Interviewer: The target is a DNA packaging protein of the QLRG family.

Target sequence: MDLEYVMNYLRVDADEDIPLIDNLMAASEAYLSGAIDDYAEKMKDSKFKSMADLVRLAMISEWYDNRVYVKNDRYDKVSTMIRSLIHQLQYASVEVI

Starting binder: SEYEEKQKLLKKFRKILKAQFLRAYGGNLPDDPFNAMMSDLKGMSLDTVKILYQFWVKLKANQ

A model of the two together, with the target as the first chain:
Amino acid sequence: MDLEYVMNYLRVDADEDIPLIDNLMAASEAYLSGAIDDYAEKMKDSKFKSMADLVRLAMISEWYDNRVYVKNDRYDKVSTMIRSLIHQLQYASVEVI
Amino acid sequence: SEYEEKQKLLKKFRKILKAQFLRAYGGNLPDDPFNAMMSDLKGMSLDTVKILYQFWVKLKANQ
């Protein structure tokens, strides 16, 4: 996952938002790394990486959509929906919630 | 419109989540977690909901 990919996915073309997107990319990785045991090792699996990248994109998208409020450094606020998906990733399982 | 597209997607997502919860809880739907997740989706932008829907599509394909 790199900056251009994230910007294209979110349909962001304003260069003024690049520093914000960079911060959100760092915050989303830090959140998953802290919430998922052995995250770096699990990211070597292509299926896990593909699904984890979607969860990161969802976090970035949600924070970006609320960027007026993110000025108050609320990057650690994650919806119940997204927390449920992180829980699924933690167990390295594609089973039912 | 984006509103109409989002409503169609929310209907699909609701069906997926309900089915997953019913399987996980033996035919019972725990209202509080299900309603909380649906409330989150309703408050998200279409772009965010699309990303989360892609997660569920990949999840089903891997089952």

All structures and effects on binding are computed, not measured. What does L52I, in the binder's third helix, do?

Designer: It ranks far higher than the start and becomes the current lead. Leucine rests against target A58, whereas isoleucine meets target M81, I82 and L85. Branching closer to the backbone probably fits this hydrophobic patch better.

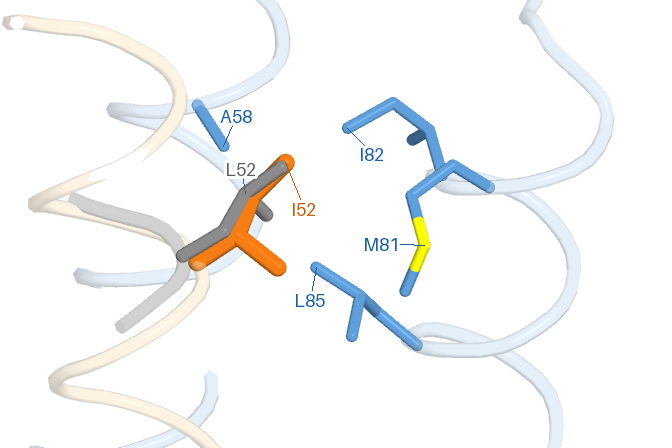
L52I beside target A58, M81, I82 and L85, with the old side chain gray, the new one orange and target residues blue. These views use one predicted model apiece and draw its polar contacts as dashes; the text goes by what most predictions agree on, which may be fewer bonds.

Interviewer: What about M44I in the binder's loop, with Q54P in its third helix?

Designer: Predicted affinity decreases sharply, and no reliable bound structure emerges. In the current lead, methionine lies against target M81 and I82, while glutamine hydrogen-bonds to target Y9. Proline cannot make that bond and may disrupt the helix, but either replacement could be responsible.

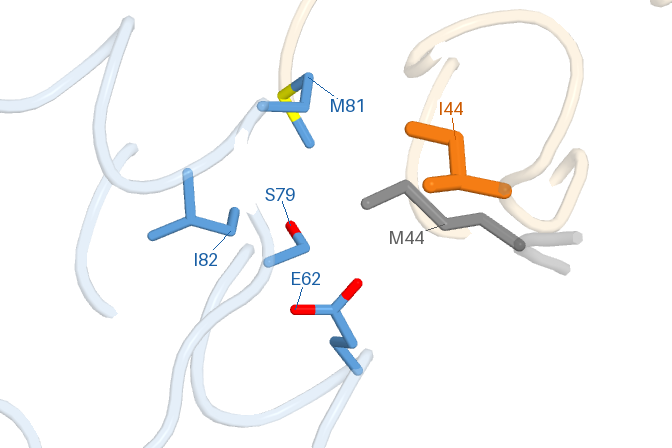
M44I near target E62, S79, M81 and I82.

Interviewer: And Q20N in the first helix, with W56F in the third?

Designer: The pair ranks far lower. Before the change, binder Q20 grazes target Q88 and binder W56 sits against it. Both replacements are smaller and might lose that reach, though the variant's placement is too uncertain to tell.

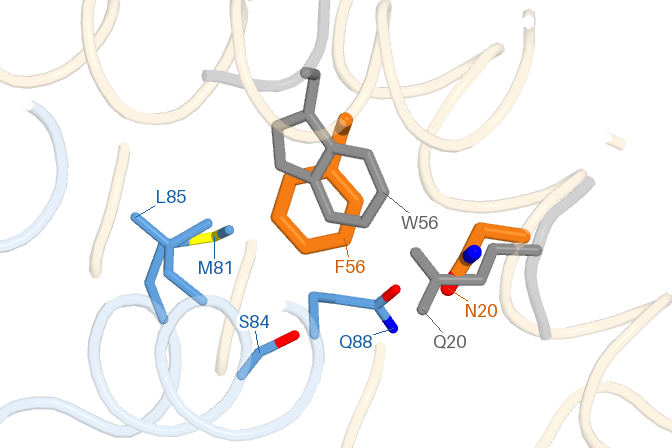
W56F and Q20N laid onto the earlier design's pose, near target M81, S84, L85 and Q88.

Interviewer: How does Q54R fare on its own?

Designer: Predicted affinity is essentially unchanged, so glutamine stays. Arginine keeps the hydrogen bond to target Y9 and the contact with target L54. It also leans against that tyrosine, to no evident benefit.

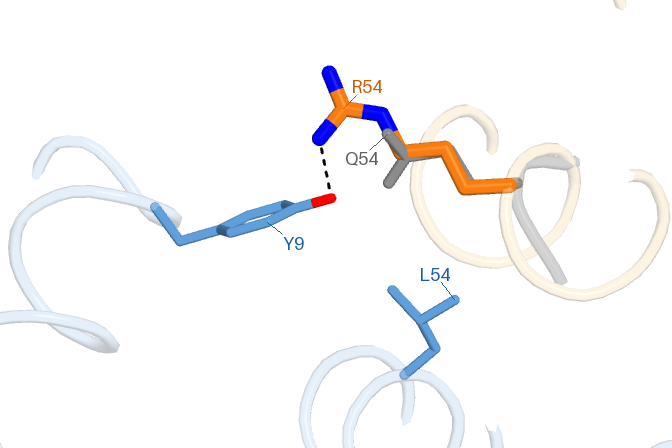
Q54R beside target Y9 and L54.

Interviewer: What happens with L41I in the second helix and M44V in the loop?

Designer: This trial ranks far lower. Binder position 41 now only brushes target M81, and position 44 trades its packing against target M81 and I82 for a faint touch on E62. Binder T48 also loses its hydrogen bond to target D65. Poorer coverage of the hydrophobic patch is a plausible cause, though the replacements' effects cannot be separated.

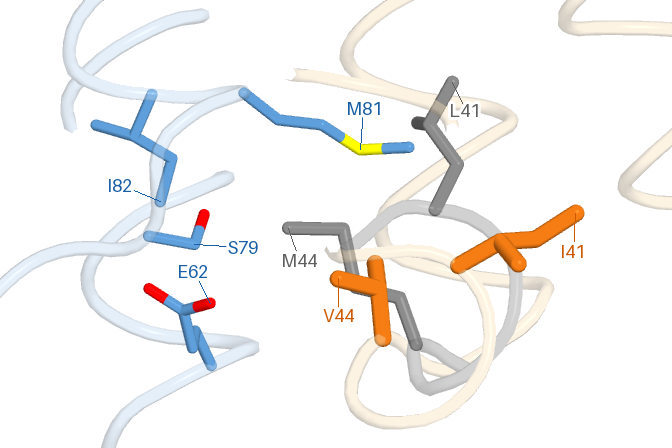
M44V and L41I near target E62, S79, M81 and I82.

Interviewer: And M37Q, in the second helix?

Designer: It ranks about level and is not kept. Methionine contacts target M81 and S84; glutamine lies against T80 and M81 and hydrogen-bonds to S84. Binder I52 meanwhile loses contact with target M81 and I82, so gains and losses may cancel.

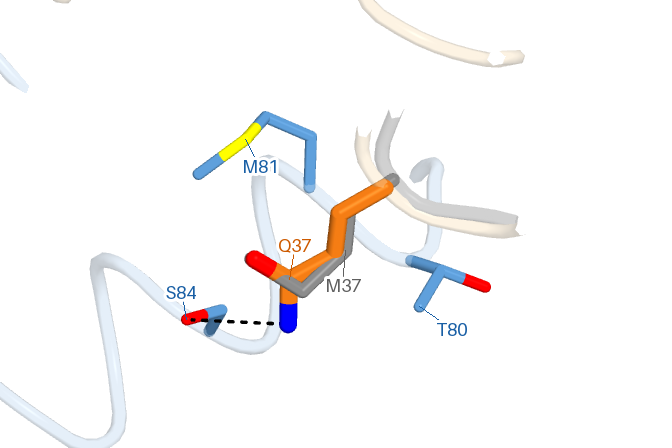
M37Q beside target T80, M81 and S84.

Interviewer: Suppose M44S comes with T48N, in the third helix?

Designer: There is a large decrease in predicted affinity, with no dependable model of the complex. Serine removes most of the nonpolar side chain that covers target M81 and I82. Asparagine may not reproduce threonine's hydrogen bonds to target S61 and D65. Either could matter.

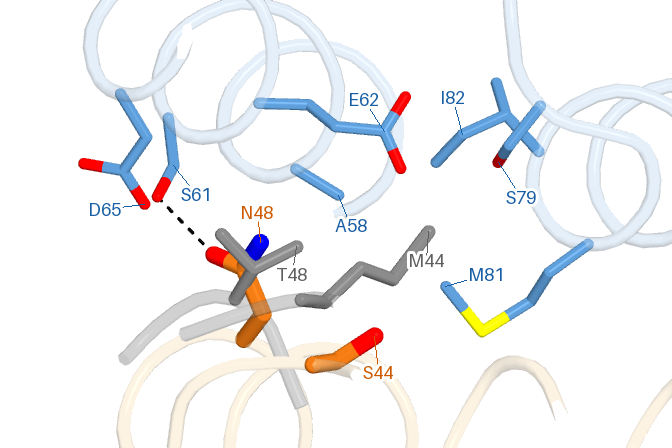
T48N and M44S near target S61, D65, M81 and I82.

Interviewer: What does I52W do?

Designer: It ranks far lower. The binder can no longer be placed with confidence, so the new contacts are unknown. Tryptophan's rigid ring system is probably too bulky for the space isoleucine occupies beside target M81, I82 and L85.

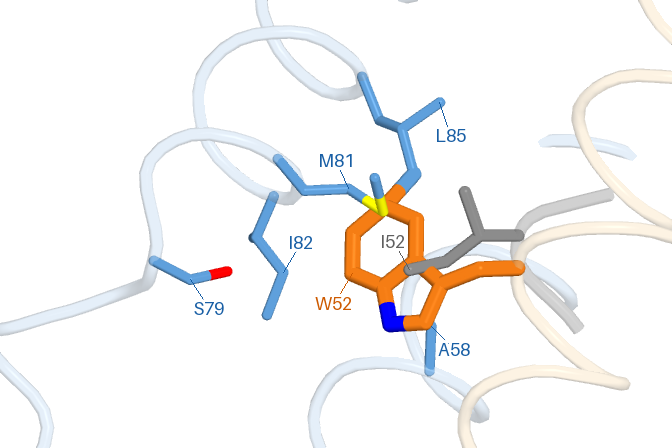
I52W among target A58, M81, I82 and L85.

Interviewer: How about A24E in the first helix, with Q54K?

Designer: The ranking hardly moves, and neither is kept. Binder position 24 has no lasting target contact in either form. Lysine, like glutamine and arginine, hydrogen-bonds to target Y9 and rests on target L54, suggesting that various long hydrogen-bond donors serve here.

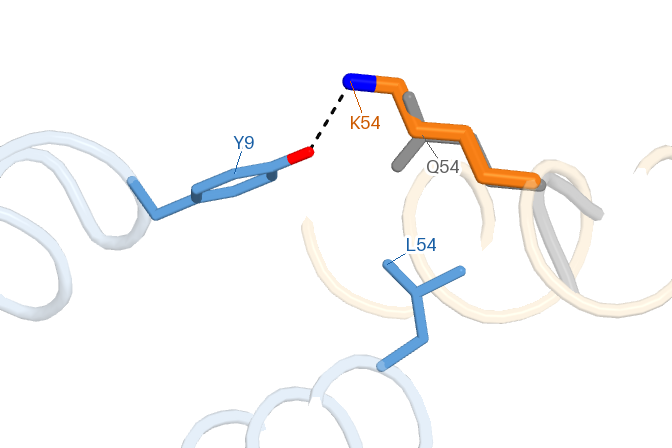
Q54K beside target Y9 and L54.

Interviewer: And D40L in the second helix, with F55L in the third?

Designer: Predicted affinity decreases steeply, and the bound arrangement is uncertain. Binder D40 hydrogen-bonds to the backbone of target T80 and M81, which a leucine side chain cannot do. Binder F55 spans target M51, L54, V55, L85 and Q88, a pocket leucine may underfill. The trial isolates neither effect.

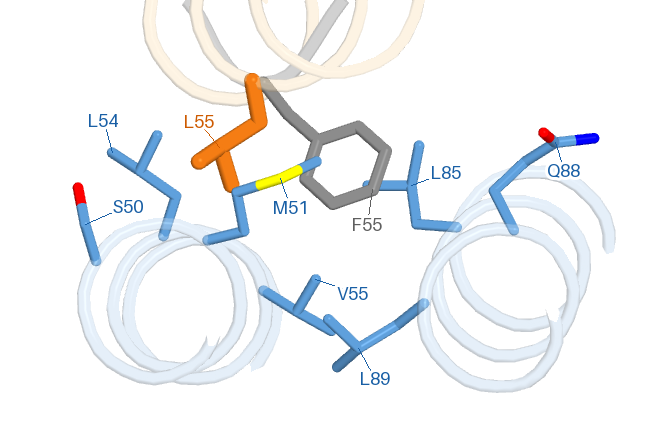
F55L laid onto the earlier design's pose, among target M51, L54, V55, L85 and Q88.

Interviewer: What about F55I alone?

Designer: That ranks lower. Isoleucine still meets target M51, L54, V55 and L85 but misses Q88, and binder M44, I51 and I52 also lose some packing. The aromatic ring seems to fill this pocket better and may help seat its neighbours.

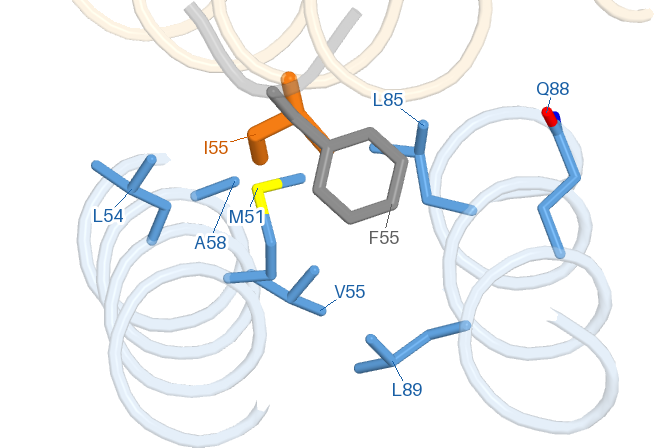
F55I among target M51, L54, V55, L85 and Q88.

Interviewer: How do F13L in the first helix and K58Q in the third fare?

Designer: Predicted affinity increases, and both enter the current lead. Binder position 13 has no persistent target contact before or after. At 58, glutamine stays against target M51 but gives up lysine's hydrogen bond to target S50 and its contact with target L54. These contacts do not explain the gain.

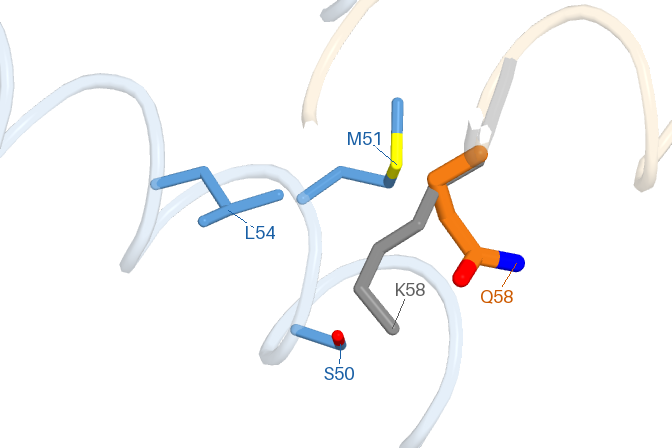
K58Q beside target S50, M51 and L54.

Interviewer: And Q20F with L59R, in the first and third helices?

Designer: They rank about the same as the current lead, which stands. Phenylalanine reaches target Q88, where glutamine has no stable contact. Arginine preserves leucine's contact with target M51 and swaps packing against Q88 for a hydrogen bond. Together, these contacts bring no apparent advantage.

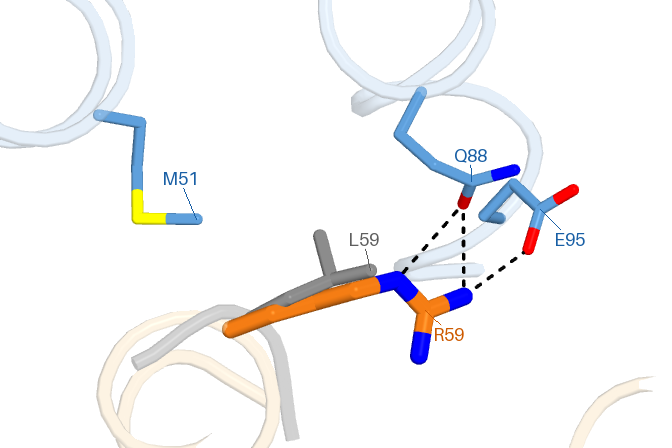
L59R near target M51, Q88 and E95.

Interviewer: What comes of L17V in the first helix, with L41A in the second?

Designer: The variant ranks higher and becomes the current lead. Neither residue at binder position 17 steadily touches the target, and alanine only skims target M81, where leucine is packed. The salt bridge from binder E2 to target R11 also disappears. Nothing in these contacts accounts for the improvement, and neither replacement can take sole credit.

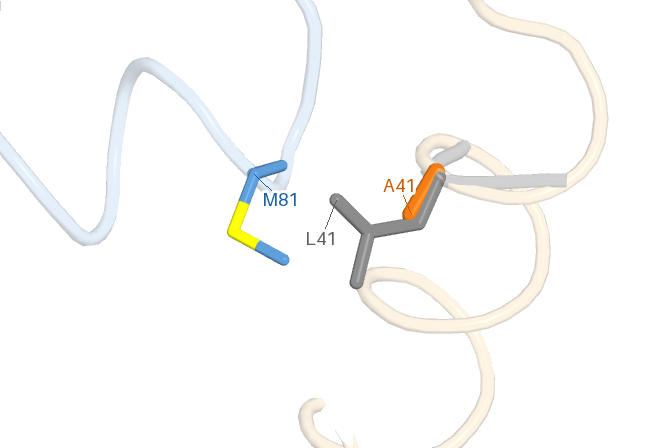
L41A beside target M81.

Interviewer: And A41K with N62S, near the end of the third helix?

Designer: Predicted affinity decreases greatly. Alanine's light touch on target M81 goes, as do asparagine's on target K47 and M51, and binder A36 loses contact with target T80. A charge near the hydrophobic patch may be unfavorable, but such small contact changes leave the size of the drop unexplained.

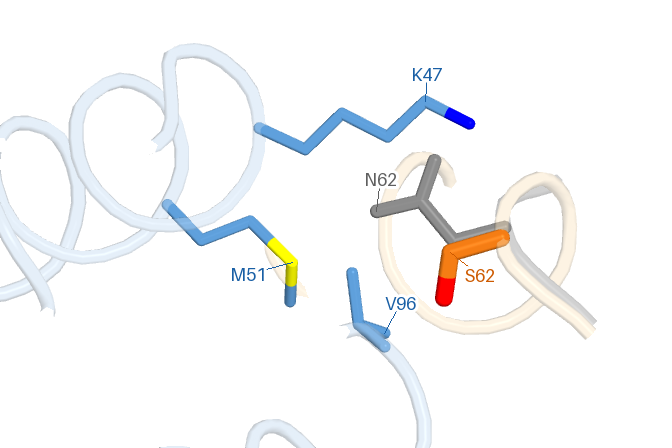
N62S near target K47, M51 and V96.

Interviewer: What does F55W do?

Designer: Predicted affinity holds roughly steady, so phenylalanine stays. Tryptophan covers the same target residues, M51, L54, V55, L85, Q88 and L89, and adds a hydrogen bond to the M51 backbone, while binder L59 loses contact with target Q88. The pocket appears to accept either aromatic side chain.

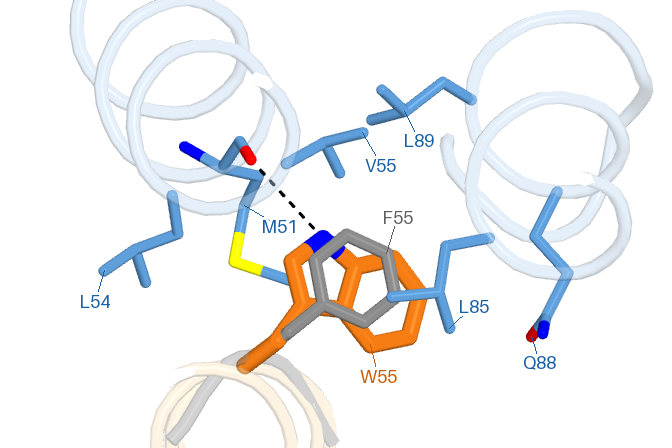
F55W among target M51, L54, V55, L85, Q88 and L89.

Interviewer: Which design ranks highest overall?

Designer: The one carrying F13L, L17V, L41A, L52I and K58Q. It ranks far higher than the start, and its interface is confidently predicted.

Final binder: SEYEEKQKLLKKLRKIVKAQFLRAYGGNLPDDPFNAMMSDAKGMSLDTVKIIYQFWVQLKANQ

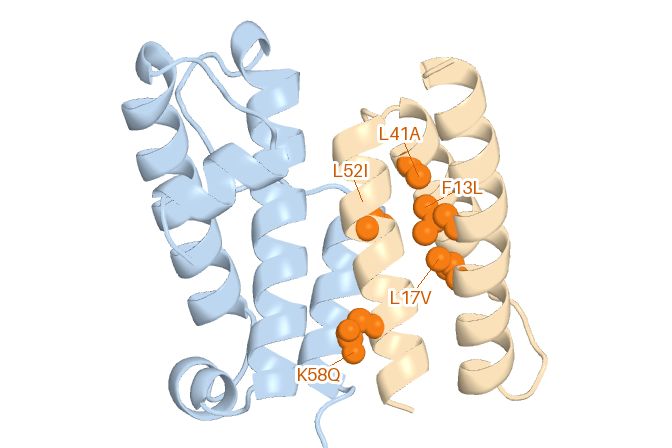
The whole final complex, with the target pale blue, the binder pale orange and side chains that differ from the start as orange spheres.

Interviewer: What does this target want from a binder?

Designer: The predictions favor closely fitted hydrophobic packing from the binder's third helix: isoleucine at 52 against target M81, an aromatic at 55 between target M51 and L85, and I51 against target Y9, L54, L57 and A58. Binder M37 and M44 also cover target M81, while binder W56 and L59 meet target Q88.

Polar contacts surround that core. Binder D40 bonds to the backbone of target T80 and M81, binder D47 pairs with target R11, and binder S45 and T48 bond to target D65. At binder position 54, glutamine, arginine or lysine can each reach target Y9.

In the binder, the predictions disfavor leucine or tryptophan at 52 and isoleucine at 55. Proline at 54, lysine at 41 and replacements of D40, M44, T48 or W56 also warrant caution, though that evidence comes only from paired changes.